Researcher: The target is an Asp23/Gls24 family envelope stress response protein from Oscillospiraceae.

Target sequence: MIKIKNHLGTIGISTGYLRQLISNTAENCFGVAGLNVYGAKQGVNAMLKRQNTTKGVIISQDGDELVVDLHITVTYGVNVGAIVDSIIHKVNYVLTNEAGITVKSVNVYVDEMTD

Starting minibinder: EVEFSVSEADEKLDEVLSDVSEEALEMIRRFVRLEKKYSELEGMGVEIDLKEKVEVIIKGNRVRIIRKNN

The two are predicted to dock like this:
């Protein structure tokens, strides 16, 4: 659970909730084929239970500010720089303006490209 | 201890938390709005522990308000 203090009190937010919120935001950006799920090779033995619960979203806290690391898959032929910028802007907007959370950085890693 | 659905929250929050600051109330409403908007996500919970010794728990499309007398 992430705990953020401010002049009003202490806000505890489930890490899973934040991951879902952020992954939903990123997946709805144009040009994003999906978030890279750790061990997303679900090969034939994907009986592992640690399935894509994080969806390539890593959340950490620097003081009262969030640090978000995103691992994404993009479609071949798209402007990767533009997509990355769009994700950073949108995730910052959602966290800051809708949730009221201060964000230190949003870091995007393009792990894969797909058709 | 008071509990109600996020759909009832706009009125209930004003009634139950008339003694907290407007700024605190707006912060709570923001998280209620988030829970409503992303209701298809599994609600994992937000816990707000206010200086006024009030705890607000927003989880599973429900709001719980607990007053602490410490």
């Amino acid at each position: 659970m992430i705990k953020i203090k401010n002049h009003l009190g202490t806000i505890g937010i489930s890490t899973g909730y934040l991951r879902q919120l952020i992954s939903n935001t990123a997946e709805n950006c144009f040009g994003v084929a999906g978030l890279n799920v750790y061990g997303a090779k679900q090969g034939v033995n994907a009986m592992l239970k640690r399935q894509n619960t994080t969806k390539g979203v890593i959340i950490s806290q620097d003081g009262d500010e969030l640090v978000v690391d995103l691992h994404i898959t993009v479609t071949y032929g798209v402007n990767v720089g533009a997509i990355v910028d769009s994700i950073i802007h949108k995730v910052n907007y959602v966290l800051t303006n809708e949730a009221g959370i201060t964000v230190k950085s949003v870091n995007v890693y393009v792990d894969e490209m797909t058709d | 201890e008071v509990e109600f659905s996020v759909s009832e929250a706009d009125e209930k929050l004003d009634e139950v938390l008339s003694d907290v600051s407007e700024e605190a109330l707006e912060m709570i409403r923001r998280f209620v709005r988030l829970e409503k908007k992303y209701s298809e996500l599994e609600g994992m919970g937000v816990e707000i522990d206010l200086k006024e010794k009030v705890e607000v728990i927003i989880k599973g499309n429900r709001v719980r308000i607990i007053r602490k007398n410490n």

Modeller: All structures and outcomes here are computed predictions, with nothing measured in a lab.

Researcher: Take the starting binder as the template and make L34->W + M44->Y + G45->Y. Helical L34 rests on target E98 and A99, loop residue M44 grazes target S14, G16 and Y17, and G45 pairs its backbone with target S14. Is this mutant predicted to bind better?

Modeller: No, it is predicted comparable, so the template stays. W34 reaches target I13, Y17, L18, L21 and A99 but leaves E98, while Y44 meets Y17 and Y45 meets M1. The added aromatic contact brings no apparent benefit.

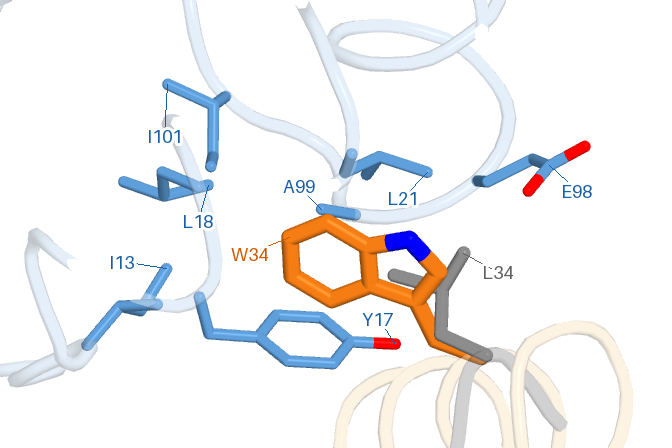
L34->W near target I13, Y17, L21 and A99, with the old side chain gray, the new one orange and target residues blue. Dashes in these pictures mark polar contacts in a single prediction; the text goes by what most predictions agree on, which may be fewer bonds.

Researcher: Imagine R30->L + L34->F + E47->L. R30 shares target E98 and A99 with L34, while strand residue E47 touches target M1 and pairs with G12. How would affinity compare?

Modeller: Predicted affinity is lower. L30 retains only E98, F34 shifts to target Y17 and L21, and L47 loses M1. Uncovering A99 may contribute, though no substitution is isolated.

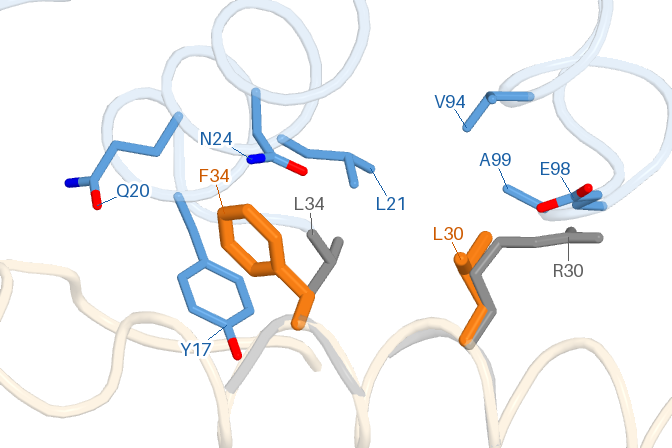
L34->F and R30->L near target Y17, L21, E98 and A99, with the old binder laid onto the new pose.

Researcher: Helical E23 hydrogen-bonds to target H7 and lies against H7 and L8, and L50 skims target L8 and G9. Does E23->V + L50->I disrupt association?

Modeller: Yes, in the prediction. V23 keeps only L8, and I50 remains marginal. Valine's poor fit to helices could matter, as could the change at 50.

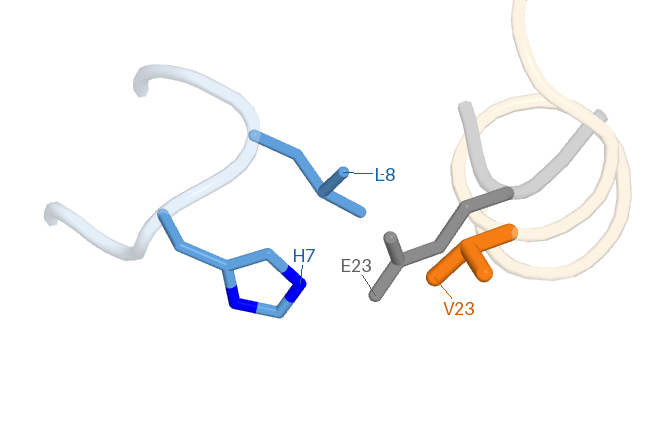
E23->V beside target H7 and L8.

Researcher: Is M44->F + I48->W + K51->A likely to harm binding? Besides peripheral M44, it replaces I48, which brushes target T10 and I11, and K51, which lies along target H7 and L8 and hydrogen-bonds to both backbones.

Modeller: Yes, it is predicted harmful. A51 keeps only the backbone bond to L8, and F44 touches target S14. W48 reaches target L8 and I11 as binder M27 loses I11, suggesting crowding alongside the loss of lysine's long chain.

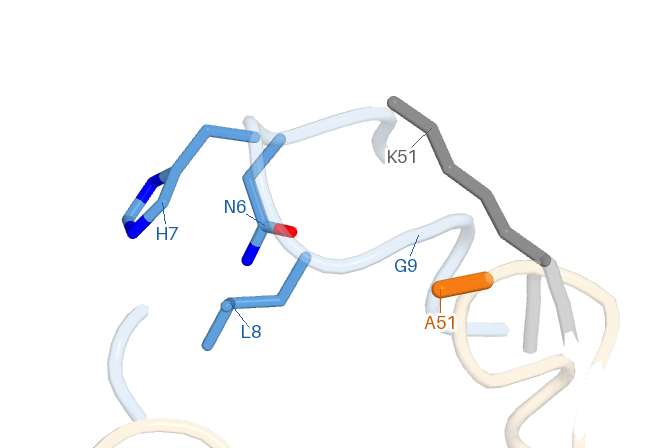
K51->A beside target H7 and L8.

Researcher: Could E42->Y + E47->Y + D49->N cost some grip? Loop residue E42 bonds to target Q20 through its backbone, while E47 and D49 pair with target G12 and T10.

Modeller: No, the modelled grip stays about the same. Y42 lies against Q20, Y47 still touches target M1, and both pairings survive. Strand pairing uses backbone atoms, which probably explains the tolerance.

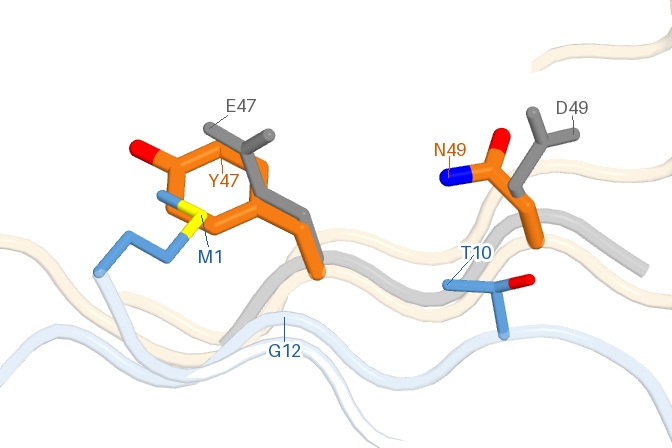
E47->Y and D49->N opposite target M1, T10 and G12.

Researcher: Is E42->T + M44->E + G45->Q predicted to bind better? These positions supply the bond to target Q20, light contact around Y17, and pairing with S14.

Modeller: No, predicted comparable. T42 loses steady contact, but E44 hydrogen-bonds to S14 and meets G16 and Y17, and Q45 stays paired. Binder E40 gains target Q20 and N24 while K51 loses its pairing with L8, so gains and losses may cancel.

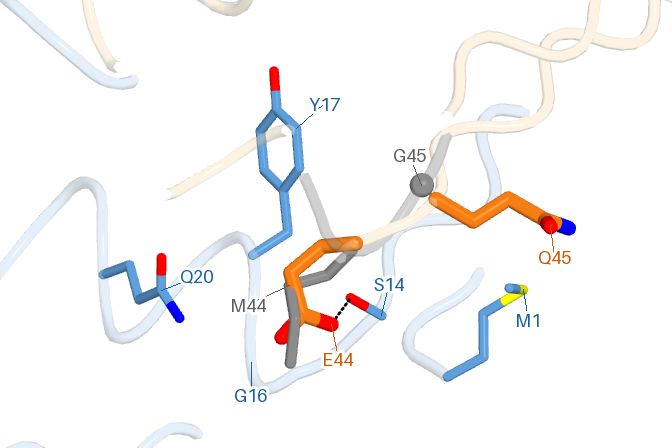
M44->E and G45->Q near target S14, G16 and Y17.

Researcher: Suppose the only differences are E23->L + K51->W, at the two residues against target H7 and L8. What happens to affinity?

Modeller: It is predicted to fall. L23 touches only L8, whereas W51 covers H7, L8 and G9 and bonds to the target backbone. However, the backbone pairing from 51 to L8 disappears, so this loop may suit flexible lysine better than a bulky ring.

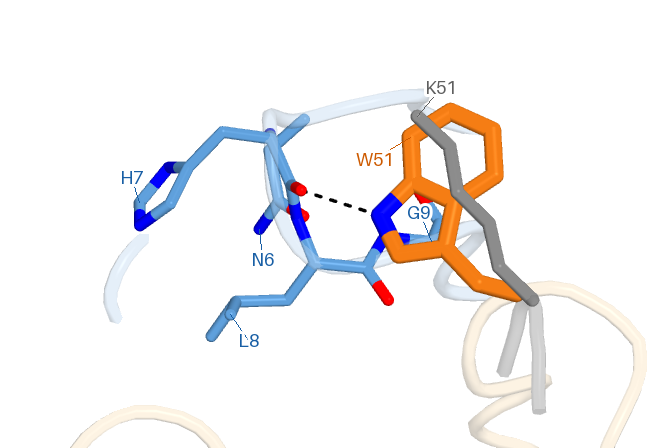
K51->W against target H7, L8 and G9.

Researcher: Does A24->R + Y38->D + G45->A disrupt association? Helical A24 grazes target L8, Y38 rests on target L21 and hydrogen-bonds to E98, and G45 pairs with S14.

Modeller: Yes, disruption is predicted. D38 loses the E98 bond and scarcely reaches L21, plausibly because it is short and acidic. A45 adds a bond to S14 and R24 bonds to L8's backbone, but binder K51 loses much of its hold on that loop.

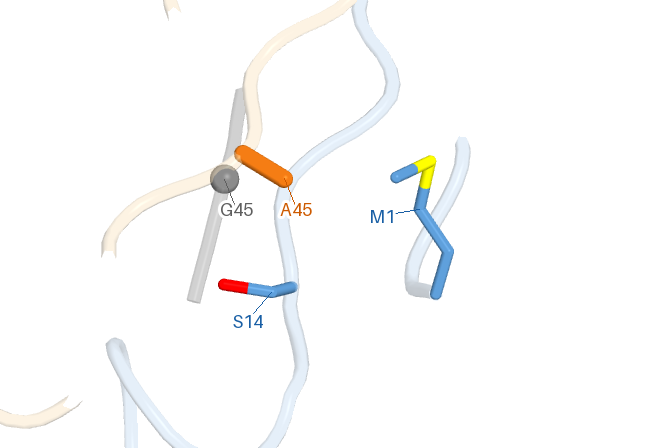
G45->A near target M1 and S14.

Researcher: Would M27->R + L41->I + V46->L be harmful? Helical M27 covers target L8 and I11, loop residue L41 meets Q20 and L21, and strand residue V46 sits on I13.

Modeller: Yes, likely harmful by prediction. I41 adds target Y17 and L46 keeps I13, but R27 abandons L8 and I11 for the backbone of target G100. That hydrophobic patch probably favors an uncharged partner.

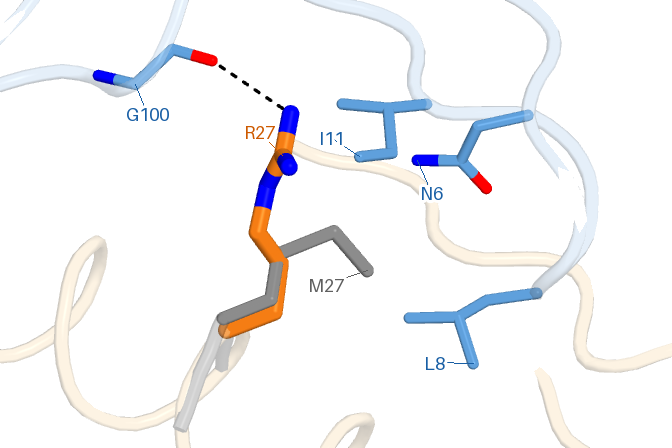
M27->R near target L8, I11 and G100.

Researcher: Could E35->R + G45->E + D49->K loosen the grip? Helical E35 only skims target Y17, and the other two pair with target S14 and T10.

Modeller: No, the predicted grip tightens, and this mutant becomes the template. E45 adds target M1 and another bond to S14, which binder G43 now bonds to as well. R35 stays marginal, and K49 stays paired despite the like charge of nearby target K3. A better anchored strand might explain it, but tyrosine at 45 also reached M1 without a gain.

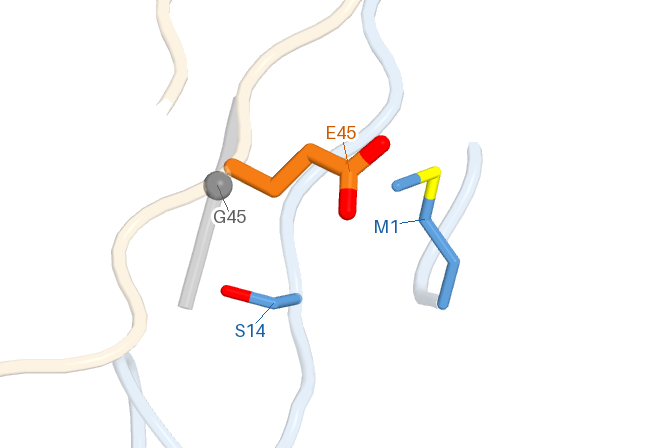
G45->E near target M1 and S14.

Researcher: On that template, is M27->E + R30->A + Y38->M predicted to bind better? M27 covers target L8 and I11, R30 spans E98 to G100, and Y38 engages L21 and E98.

Modeller: No, predicted worse. E27 keeps its contacts but brings charge to a hydrophobic patch. A30 hardly reaches E98, M38 keeps L21 without the E98 bond, and binder L34 loses E98 too. Any of these could contribute.

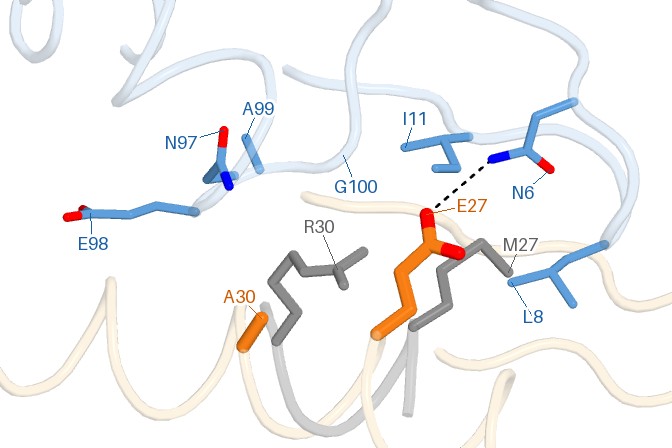
M27->E and R30->A near target L8, I11, E98 and A99.

Researcher: Imagine R35->E + M44->F + K49->R. R35 grazes target Y17, M44 now leans on it, and K49 pairs with T10 near K3. How does affinity compare?

Modeller: Predicted affinity is roughly unchanged. E35 has no steady contact, F44 keeps Y17 and R49 stays paired. Arginine at 35 therefore looks dispensable, although the template retains it.

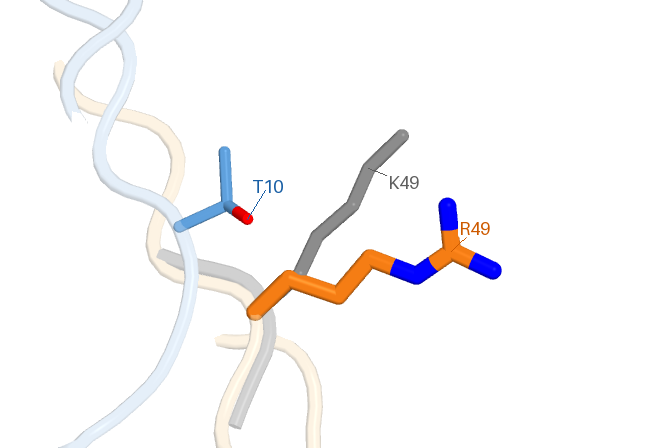
K49->R opposite target T10.

Researcher: Does E23->R + V46->A + L50->F disturb association? E23 engages target H7 and L8, V46 covers I13, and L50 brushes L8.

Modeller: Yes, the predicted disruption is large. R23 still bonds to H7 and F50 meets L8, but A46 scarcely reaches I13. Binder R30 loses target E98 and A99, and F31 loses A99, suggesting that the helix sits differently.

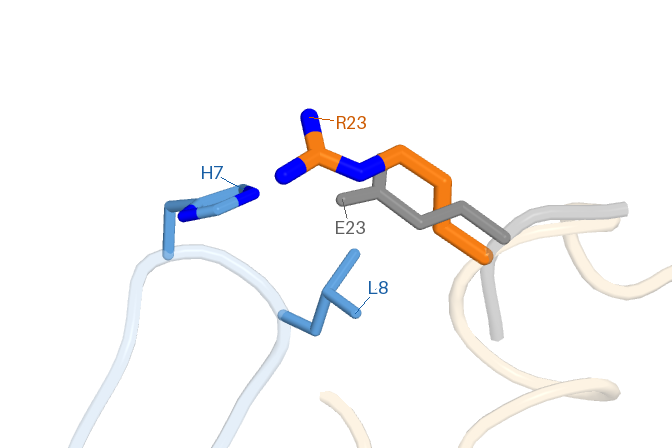
E23->R beside target H7 and L8.

Researcher: Is E23->S + E47->I likely to be harmful? It replaces a hydrogen-bond partner of target H7 and the residue facing target M1 and G12.

Modeller: No, it is predicted neutral, and the template stays. I47 keeps both contacts, while S23 touches only target L8. The H7 bond thus seems expendable, and its loss alone is unlikely to explain the valine and leucine mutants.

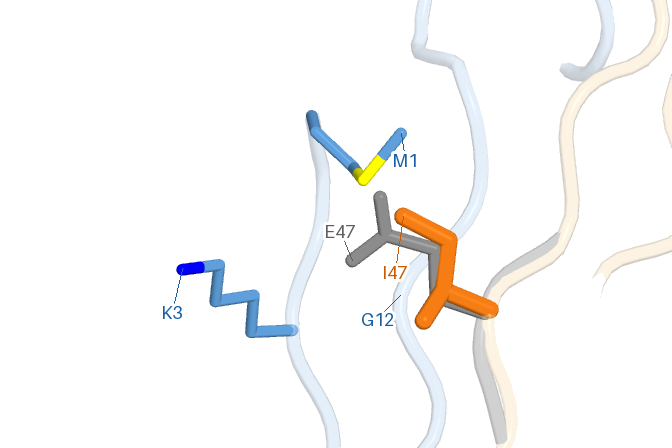
E47->I near target M1, K3 and G12.

Researcher: Could L41->I + M44->F + K68->L cost some grip? L41 now meets target Y17, Q20 and L21, M44 touches Y17, and K68, on another strand, has no steady target contact.

Modeller: No, the modelled grip tightens, making this the template. I41 extends to target N24, F44 stays on Y17, and L68 remains out of contact. A closer fit to the target's helix is plausible, but I41 and F44 both appeared in poorer mutants, and L68 could act through the fold.

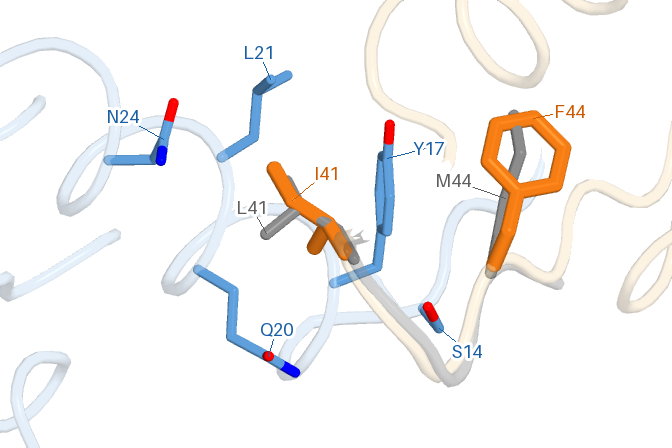
L41->I and M44->F against target Y17, Q20, L21 and N24.

Researcher: Is S7->E + K49->D predicted to bind better? S7, in the binder's first helix, has no steady target contact, and K49 pairs with target T10.

Modeller: No, predicted comparable, so neither is kept. E7 makes no contact either, and D49 preserves the pairing. Charge at 49 appears to matter little.

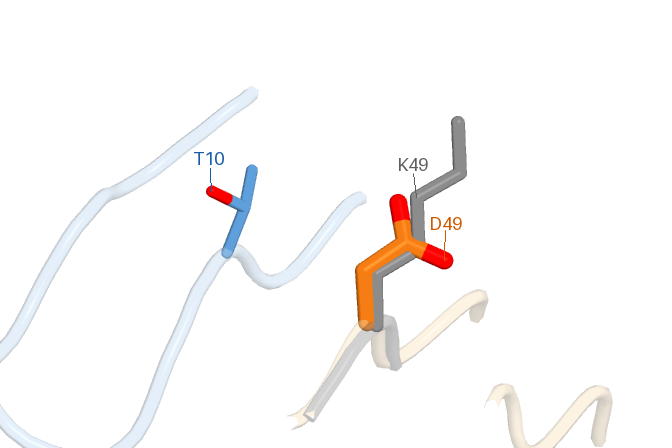
K49->D opposite target T10.

Researcher: Picture E42->Q + V46->A, where E42's backbone bonds to target Q20 and V46 covers I13. How would affinity compare?

Modeller: It is predicted lower. Q42 loses the bond and only skims target Y17, while A46 hardly reaches G12 and I13. Earlier mutants tolerated changes at 42 and both with A46 fare worse, so alanine is probably too small to cover I13.

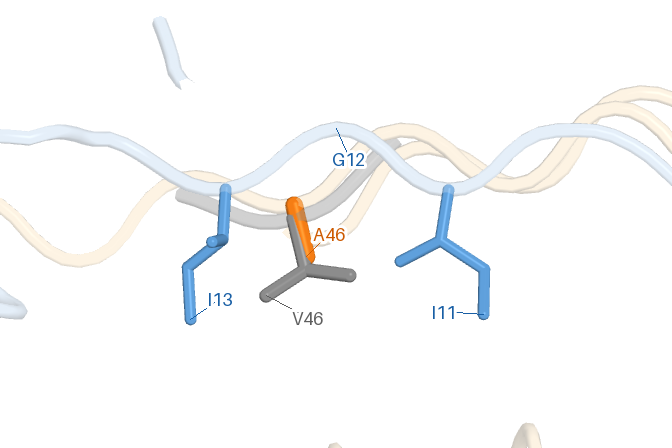
V46->A opposite target I11, G12 and I13.

Researcher: Does A24->S + I41->V disrupt association? A24 grazes target L8, and I41 meets target Y17, Q20, L21 and N24.

Modeller: No, association is predicted to improve, and both are kept. S24 still only grazes L8 and V41 touches the same residues, so the contacts don't explain the gain.

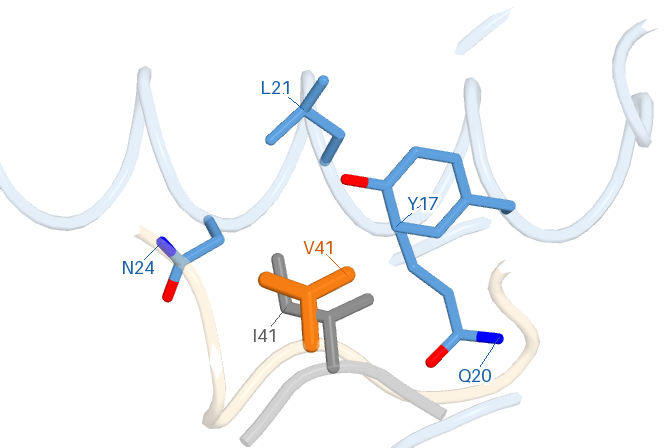
I41->V against target Y17, Q20, L21 and N24.

Researcher: Which design is best overall, and what does this target want?

Modeller: That last mutant, predicted to bind far better than the start, with a confidently modelled interface. It carries A24->S + E35->R + L41->V + M44->F + G45->E + D49->K + K68->L.

Final sequence: EVEFSVSEADEKLDEVLSDVSEESLEMIRRFVRLRKKYSEVEGFEVEIKLKEKVEVIIKGNRVRIIRLNN

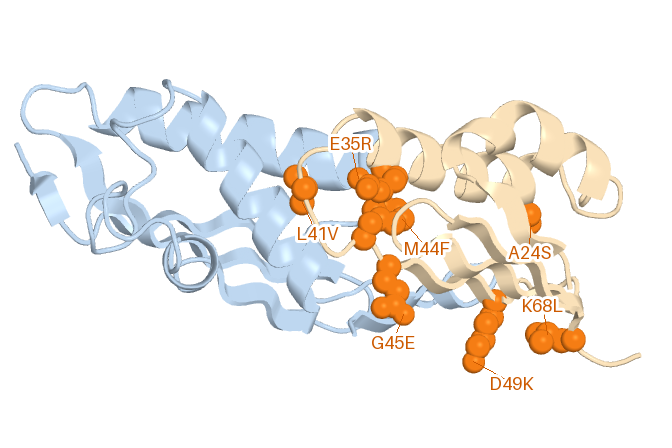
The final complex, with the target pale blue, the binder pale orange and side chains that differ from the start as orange spheres.

Modeller: The predictions favor a binder strand whose backbone at 45, 47, 49 and 51 pairs with target S14, G12, T10 and L8. Side chains at 47 and 49 can vary, but 51 does best as lysine, and 46 appears to need valine's bulk over target I13.

Beside that strand, they favor hydrophobic M27, F31 and L34 over target L8, I11, I13, L21 and A99. Target E98 is met by R30's long chain, a salt bridge from K37 and a hydrogen bond from Y38. In the binder's loop, compact, branched V41 and aromatic F44 fit the target helix around Y17.

Since substitutions came in groups, the warnings are inferences: avoid charge at 27, shrinking 30 or 46, losing tyrosine at 38, and changes that disturb the hold of 23, 50 and 51 around target H7 and L8. Adding large aromatics for extra contact does not reliably improve predicted binding.